Student: The target here is an HTH domain-containing protein from Pseudomonadota, and helix-turn-helix domains commonly bind DNA. The site poses a mixed chemical problem: greasy helix surface lies beside charged groups and a strand whose backbone can still form hydrogen bonds. How does one small binder satisfy all three? Here are the two chains we start from, the binder being a nanobody, with residues numbered sequentially along each chain.
Target: MKRIEIEVVNPKQEQAHLLNWASNLDKGHKGKAATPKLRFASYKVLHSMLTEKRMALLEYVANNQGLSIRQLAIELERDYKNVYDDVQRLMSIGLIEVQNATLYVPYDEIDIRKTLRASV
Starting binder: QVQLVESGGGLVQAGGSLRLSCAASGSISRIRAAGWYRQAPGKQRELVAVINSRGDAFYADSVEGRSTISSDNAKNTVYLQLSSLKPEDTAVYYCNALVRLRIGTSDLNGYWGQGTQVTVSS

Folding the sequences together gives this model.
């Protein structure tokens, strides 16, 4: 089961220093392939990226792989340009991929989490 | 000598899209992490997004979820896709990267690009 992690973080906790992001690459990985983690500064940013319509589209593609964008728009009964834009956005963050001019979702699950208690 | 070269900026109408590129030139082994930042006139430079060479990404509040960051490790290039642009996104966009110059070392060197102008007209 292939899973992608999405987290909403406190921006101060993240501190977005490039050194932290570079330094963590080798820690916690012992020759095992890991999926990327996506982190967002707020639920507003997350929701703007992963709208209800985009999540519904993603779920549809995951259960109906092998469609072109045109075929997907027809099946969703949605405007082609809006579907194209949604697919491009999801491709940009790695949730949809293209193989042989058709769409597929490389993950079985999305794991969304928020740490509630501030770290010491 | 390592240089980061941003490209892809320009004038675009509101609602439009741009793809910014940050290519590392010179003798480097790999970009280990990179971020896109922006600075509007009279404002402080602010973070837009960060990515590392594994593909982990962070998206700040500054573009309100209207950007995505990605990388092509083979080309030592990092991209920022801007979508649904608004006039308030008008700024100079900068790339900052930590690179490993040589395989087998843990030393990282930081570089800034010169910036690329993004202008969004209403």
């Amino acid at each position: 089961m292939k899973r992608i992690e999405i987290e909403v973080v406190n921006p101060k906790q993240e501190q977005a220093h490039l050194l932290n992001w570079a330094s963590n690459l080798d820690k916690g990985h012992k020759g095992k392939a890991a999926t990327p983690k996506l982190r967002f500064a707020s639920y507003k940013v997350l929701h703007s990226m992963l709208t209800e319509k985009r999540m519904a589209l993603l779920e549809y593609v995951a259960n109906n792989q092998g469609l072109s964008i045109r075929q997907l728009a027809i099946e969703l009964e949605r405007d082609y340009k809006n579907v194209y834009d949604d697919v491009q956005r999801l491709m940009s963050i790695g949730l949809i991929e293209v193989q042989n001019a058709t769409l597929y979702v490389p993950y079985d699950e999305i794991d969304i989490r928020k740490t509630l208690r501030a770290s010491v | 000598q390592v240089q980061l070269v941003e490209s892809g900026g320009g004038l675009v109408q509101a609602g439009g899209s741009l793809r910014l590129s940050c290519a590392a030139s010179g003798s480097i082994s790999r970009i280990r992490a990179a971020g896109w930042y922006r600075q509007a006139p009279g404002k402080q430079r602010e973070l837009v997004a960060v990515i590392n060479s594994r593909g982990d990404a962070f998206y700040a509040d500054s573009v309100e979820g209207r950007s995505t960051i990605s990388s092509d490790n083979a080309k030592n290039t990092v991209y920022l896709q801007l979508s649904s642009l608004k006039p308030e996104d008008t700024a100079v966009y900068y790339c900052n990267a930590l690179v490993r110059l040589r395989i087998g070392t843990s030393d990282l060197n930081g570089y800034w690009g010169q910036g690329t102008q993004v202008t969004v007209s209403s």

Tutor: By matching each patch with its own chemistry. Binder CDR1 and CDR3 face mostly the helices, while CDR2 runs along the strand. Keep in mind that every structure and binding effect we discuss is computed, not measured; however sensible it sounds, it remains a prediction.

Student: Let's begin in CDR3 with I103A. What does trimming that isoleucine do?

Tutor: The mutation is strongly disfavored by the calculation, and the starting binder stays the working design. Ile103 has no steady contact with the target, yet with Ala103 the model finds no placement it trusts. The contacts don't explain so large an effect.

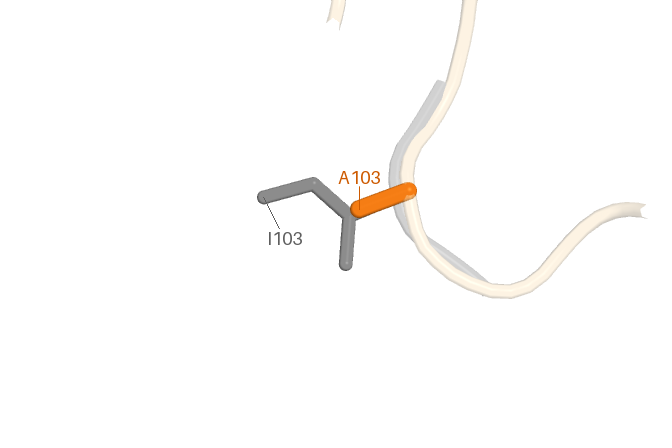
I103A in the binder, with the old side chain in gray, the new one in orange and target residues in blue, though none is close enough to be drawn. Only one of the repeated predictions is pictured each time, with dashes for its possible hydrogen bonds; the text counts only contacts that most of the models share.

Student: Staying in CDR3, what about L108Q?

Tutor: Predicted affinity decreases greatly, so Leu108 stays. It only grazes the target's Leu19 and Ala22, and with Gln108 no reliable binding arrangement emerges. A likely reason is polarity: glutamine's amide suits those greasy neighbors less well than leucine does.

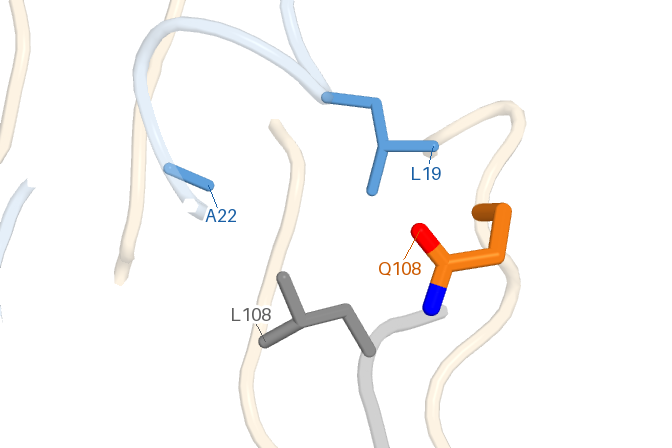
L108Q in the binder, near target residues Leu19 and Ala22.

Student: Now CDR2. Asn52 hydrogen-bonds to the backbone of the target's Trp21 and packs against Trp21 and Leu25. What happens with N52S?

Tutor: N52S is favored by the calculation, and it enters the working design. Ser52 still packs on Trp21 but gives up the hydrogen bond and the Leu25 contact. Elsewhere, binder Tyr37 gains a hydrogen bond to the backbone of target Ala16, and binder Asp56 now packs on Leu25, while binder Ala33 loses Ala22. The gain may come from this rearrangement rather than from serine's own contacts.

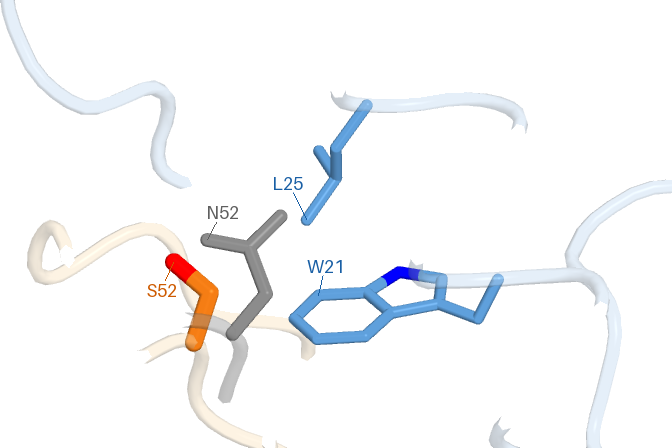
N52S in the binder, with target residues Trp21 and Leu25.

Student: With Ser52 in place, how does I103A fare?

Tutor: This time it is predicted to be neutral, so the working design keeps Ile103. Neither side chain touches the target steadily. The same mutation was heavily penalized beside Asn52, which shows that a predicted effect can depend on the rest of the binder.

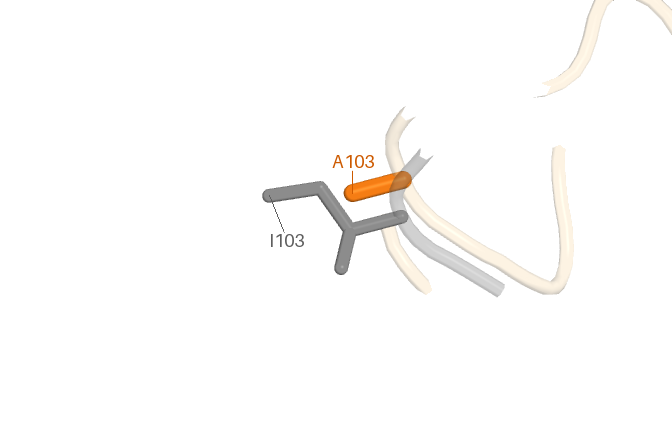
I103A in the Ser52 binder, with no target residue close enough to be drawn.

Student: Ala57 pairs backbone to backbone with the target's Lys37 and Arg39. Does A57G preserve that?

Tutor: It doesn't, and the mutation is predicted to be highly deleterious; Ala57 remains. Gly57 loses both pairings and only brushes Leu25, while binder Gly65 loses its backbone hydrogen bond to target Arg89. Glycine's extra flexibility may make this stretch harder to hold against the strand.

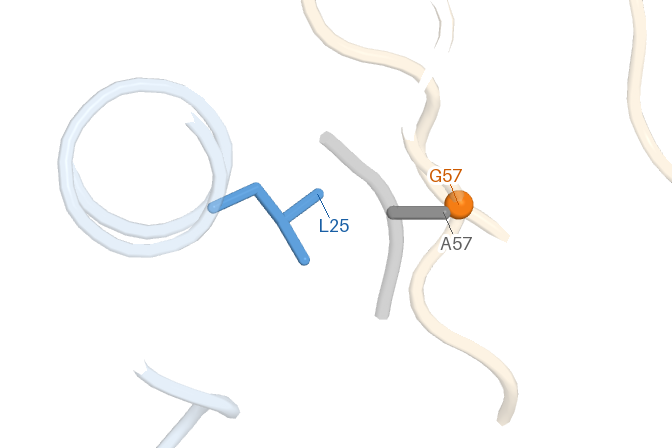
A57G in the binder, with target residue Leu25.

Student: What if two mutations come together, G55A/L108R?

Tutor: The pair brings a large predicted loss of affinity and is not carried forward. Gly55 lightly touches target Pro36 and Leu38, whereas Leu108 has no steady contact in this working design. With both changed, the model can't settle on a pose. Arginine's charge may sit poorly near greasy Leu19, but the two effects are not separated.

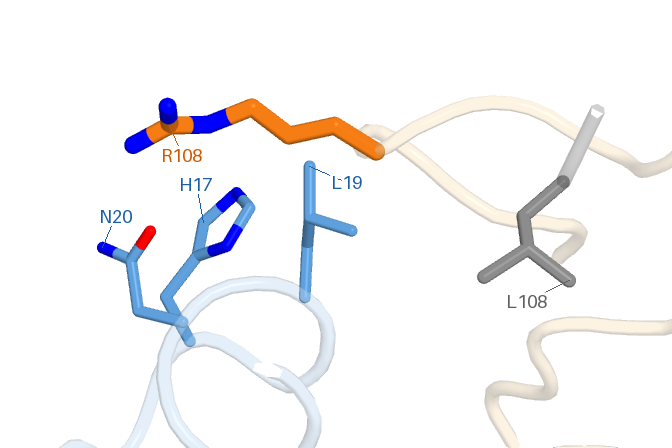
L108R in the binder, near target residues His17, Leu19 and Asn20.

Student: Ala33, in CDR1, packs on the target's Leu18. Could the longer side chain of A33Q do more there?

Tutor: The calculation strongly disfavors it, and Ala33 stays. No dependable pose survives the change. Glutamine is both bulkier and more polar than alanine, probably a poor match for a small contact against leucine.

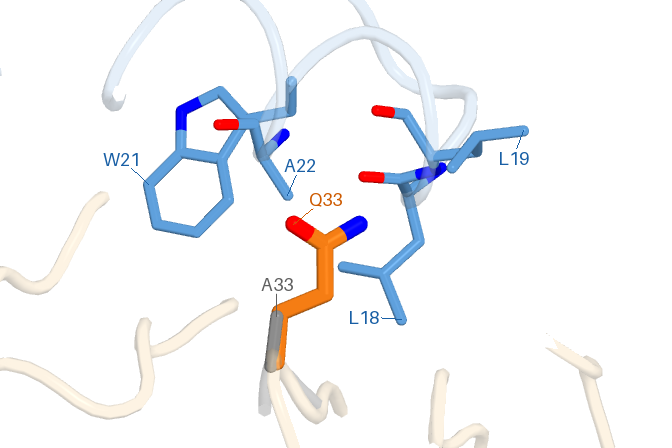
A33Q in the binder, near target residues Leu18, Leu19, Trp21 and Ala22.

Student: Next is a triple, A34F/Y59F/L108I. Tyr59 looks like the busiest of those positions.

Tutor: It is, and the triple is predicted to be severely deleterious, leaving the working design unchanged. Tyr59 pairs through its backbone with target Arg39 and Ala41, and packs on Phe40, Met49 and Ile93. Ala34 merely grazes Leu18, and Leu108 has no steady contact. Confidence in the pose disappears, perhaps partly because Phe34 adds so much bulk, but no single mutation can be blamed.

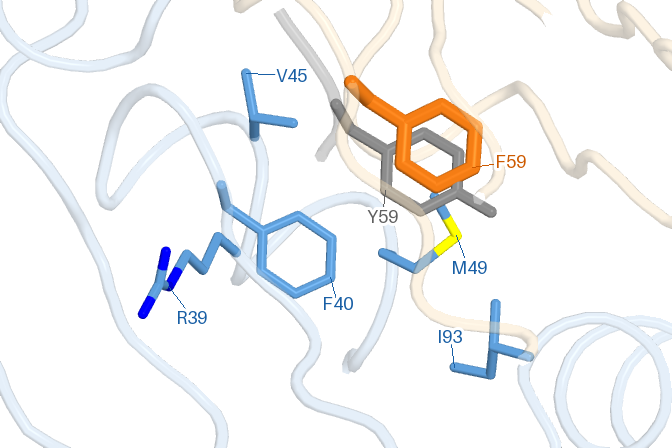
Y59F in the binder, near target residues Arg39, Phe40, Val45, Met49 and Ile93.

Student: And S52N/A57P/G104A? That restores Asn52 and puts a rigid proline at 57.

Tutor: Predicted affinity decreases sharply, so none of the three is kept. Before the change, Ser52 packs on target Trp21, Ala57 pairs with Lys37 and Arg39, and Gly104 touches nothing steadily. Afterwards there is no trustworthy pose to read. Proline can't donate a backbone hydrogen bond, which may matter beside a strand, but this combination doesn't isolate it.

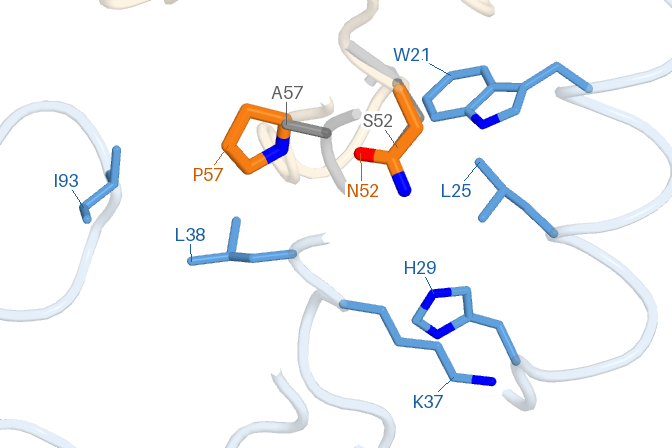
S52N and A57P in the binder, near target residues Trp21, Leu25, His29, Lys37, Leu38 and Ile93.

Student: Let's test position 59 alone, with Y59R.

Tutor: Y59R is heavily disfavored by the calculation, and Tyr59 stays. The tyrosine packs among target Phe40, Met49 and Ile93, and the model finds no convincing placement once arginine replaces it. Burying a positive charge in such greasy company is the probable cost.

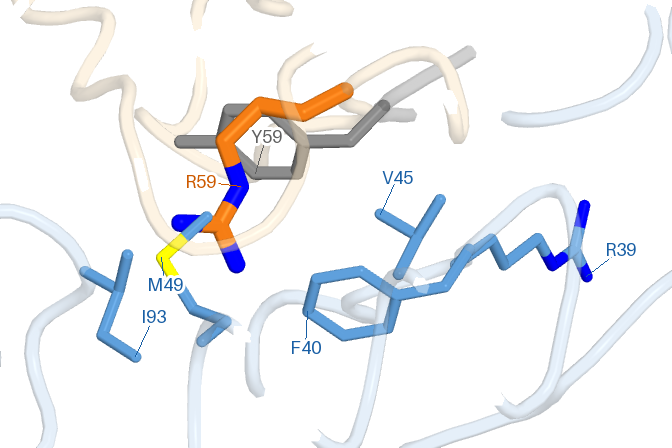
Y59R in the binder, near target residues Arg39, Phe40, Val45, Met49 and Ile93.

Student: F58M swaps one greasy side chain for another. Is that gentler?

Tutor: Not in the model: it is predicted to be strongly deleterious, and Phe58 is retained. Phe58 packs on target Val9, Glu14, Trp21, Arg39, Phe40 and Ala41. Methionine is greasy too, but it has no aromatic ring, and that may be what this broad contact needs. The altered binder has no reliable pose.

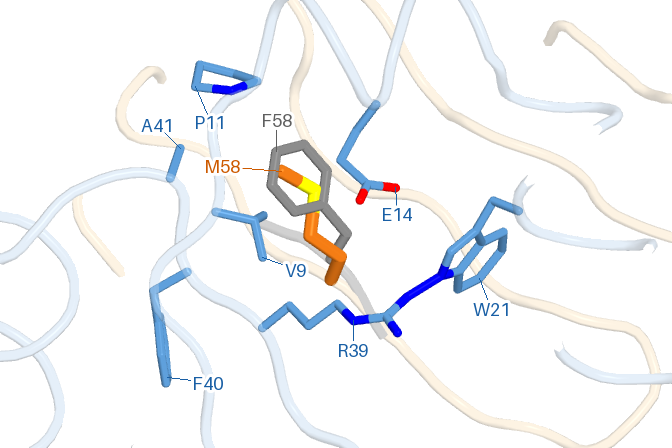
F58M in the binder, with target residues Val9, Pro11, Glu14, Trp21, Arg39, Phe40 and Ala41.

Student: Now a mutation in each CDR: R32L/D56N/L98K.

Tutor: Together they cause a large drop in predicted affinity, and the working design stands. Arg32 forms a salt bridge with target Asp26. Asp56 hydrogen-bonds to His29 and to the backbone of Lys37, and packs on Trp21, Leu25, His29 and Pro36. Leu98 packs on Leu18 and Leu19. With all three replaced, the pose is no longer credible. A lysine against two leucines looks unfavorable, but the shares can't be divided.

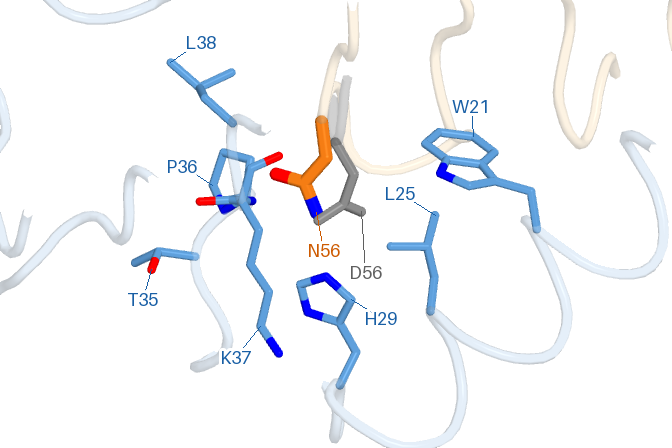
D56N in the binder, near target residues Trp21, Leu25, His29, Thr35, Pro36, Lys37 and Leu38.

Student: Proline returns at 57, in different company: A57P/T105S/S106G.

Tutor: This combination is favored by the calculation, and all three mutations join the working design. Pro57 keeps the backbone pairing with target Arg39, loses the one with Lys37, and packs on Leu38, a contact that suits its greasy ring. Ser105 touches nothing steadily, and Gly106 just grazes Leu19. The whole pose shifts: binder Arg32 now packs on Ala22 and Leu25, and Asp56 on Lys37, while Val50 and Ser52 lose their packing on Trp21 and Tyr37 loses its hydrogen bond to Ala16. Which mutation helps remains open.

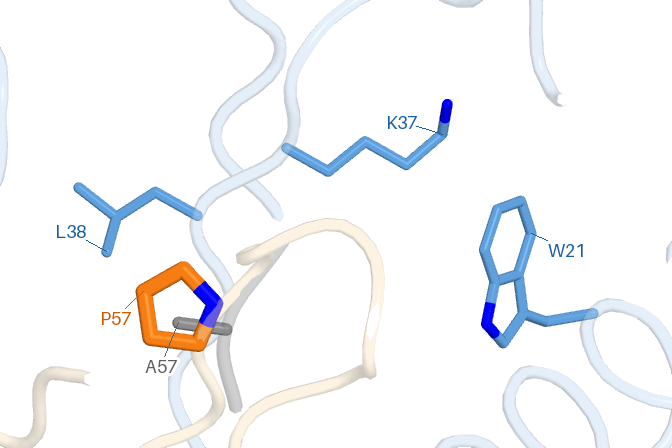
A57P in the binder, with target residues Trp21, Lys37 and Leu38.

Student: What does R32P/S52N do to this version? It removes the arginine that bridges to Asp26.

Tutor: Even so, predicted affinity increases, and both mutations are carried forward. Pro32 gives up the salt bridge but still packs on target Ala22 and Leu25. Asn52 packs on Trp21, which Ser52 was only grazing, and binder Arg30 gains packing on Leu25. There are losses too: Arg100 no longer packs on Asp26, nor Leu108 on Leu19. The firmer Trp21 contact may help, though the pair isn't split.

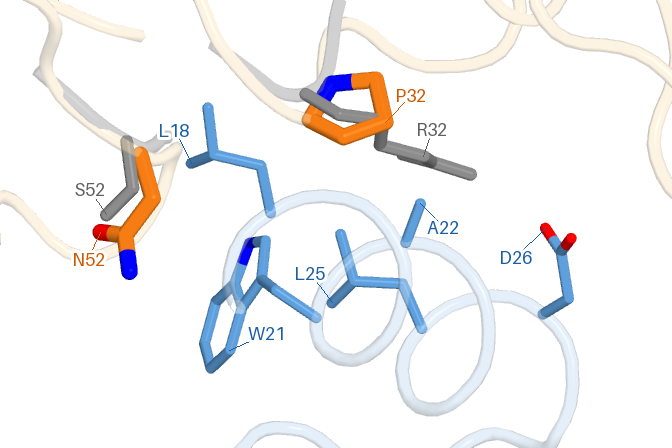
R32P and S52N in the binder, with target residues Leu18, Trp21, Ala22, Leu25 and Asp26.

Student: Back to CDR3, with I103A/G110D.

Tutor: The pair is predicted to be markedly deleterious and is left out. Neither position has a steady target contact before or after. The one recorded loss is elsewhere, the hydrogen bond from binder Arg54 to the backbone of target Gly31. That alone hardly accounts for so large a drop.

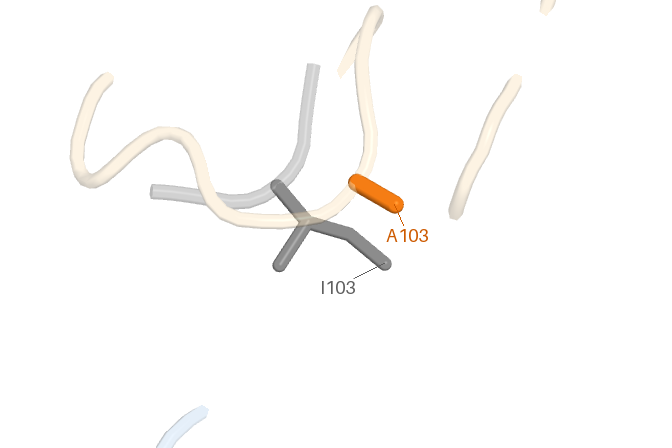
I103A in the binder, with no target residue close enough to be drawn.

Student: And with one more aspartate, I103A/N109D/G110D?

Tutor: Again the calculation disfavors it by a wide margin, and the working design is unchanged. None of the three positions touches the target steadily, but the pose shifts: Pro32 loses target Leu25, and Arg54 loses its hydrogen bond to Gly31. These contacts don't reveal which mutation is responsible.

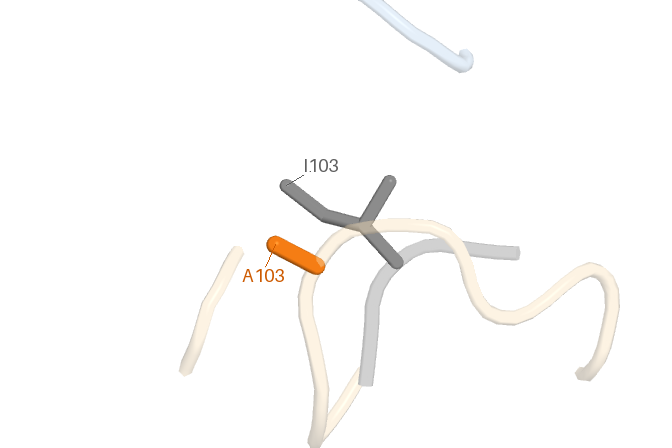
I103A in the triple mutant, with no target residue close enough to be drawn.

Student: What about P32Y/R54E/F58M?

Tutor: Predicted affinity falls steeply, and all three are dropped. Pro32 packs on target Ala22 and Leu25. Arg54 packs on Trp21 and Ala34 and hydrogen-bonds to the backbone of Gly31, Ala34 and Thr35, despite lying close to like-charged Lys37. Phe58 still covers Val9, Glu14, Arg39, Phe40 and Ala41. No dependable pose remains. F58M is a suspect, since it was disfavored alone earlier, but the blame isn't settled here.

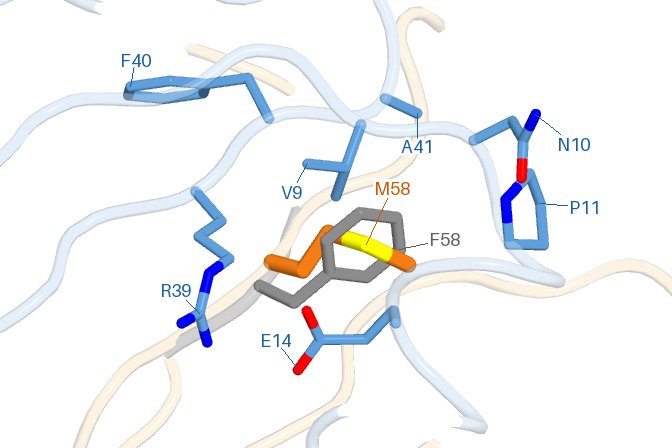
F58M in the binder, near target residues Val9, Asn10, Pro11, Glu14, Arg39, Phe40 and Ala41.

Student: So which design comes out best overall?

Tutor: The one formed by R32P/S52N. Compared with the starting binder it carries R32P/A57P/T105S/S106G, with Asn52 restored, and its predicted affinity is far higher.
Best binder: QVQLVESGGGLVQAGGSLRLSCAASGSISRIPAAGWYRQAPGKQRELVAVINSRGDPFYADSVEGRSTISSDNAKNTVYLQLSSLKPEDTAVYYCNALVRLRIGSGDLNGYWGQGTQVTVSS

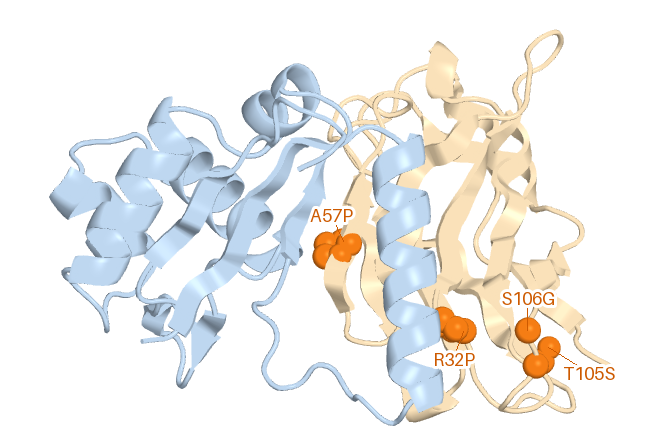
The whole complex, with the target in pale blue, the binder in pale orange, and the side chains that differ from the start as orange spheres.

Student: What, then, does this target want from a binder?

Tutor: The predictions favor an aromatic anchor in CDR2. Phe58 covers Val9, Phe40 and Ala41, and methionine is disfavored there. Tyr59 packs on Leu38, Phe40 and Met49 while its backbone pairs with Arg39 and Ala41; arginine is disfavored, and phenylalanine is untested alone. At 57, avoid glycine. Proline can work in the right company, although one combination containing it fails.

Against the helices, the predictions favor small or greasy side chains: alanine rather than glutamine at 33, and leucine rather than glutamine at 108. Proline at 32 is accepted alongside Asn52, and position 52 itself depends on its surroundings, since both serine and asparagine appear in favored designs. For polar contacts, Arg30 and Arg100 both form salt bridges with Asp26 in the best model, Arg54 reaches the backbone of the loop from Gly31 to Thr35, and Asp56 that of Lys37. Replacements at 54 and 56 appear only in disfavored combinations, so keeping the originals is the cautious choice.

Finally, be wary of adding aspartates at 109 and 110. They touch nothing steadily, yet the combinations containing them are strongly disfavored, for reasons the contacts leave unclear.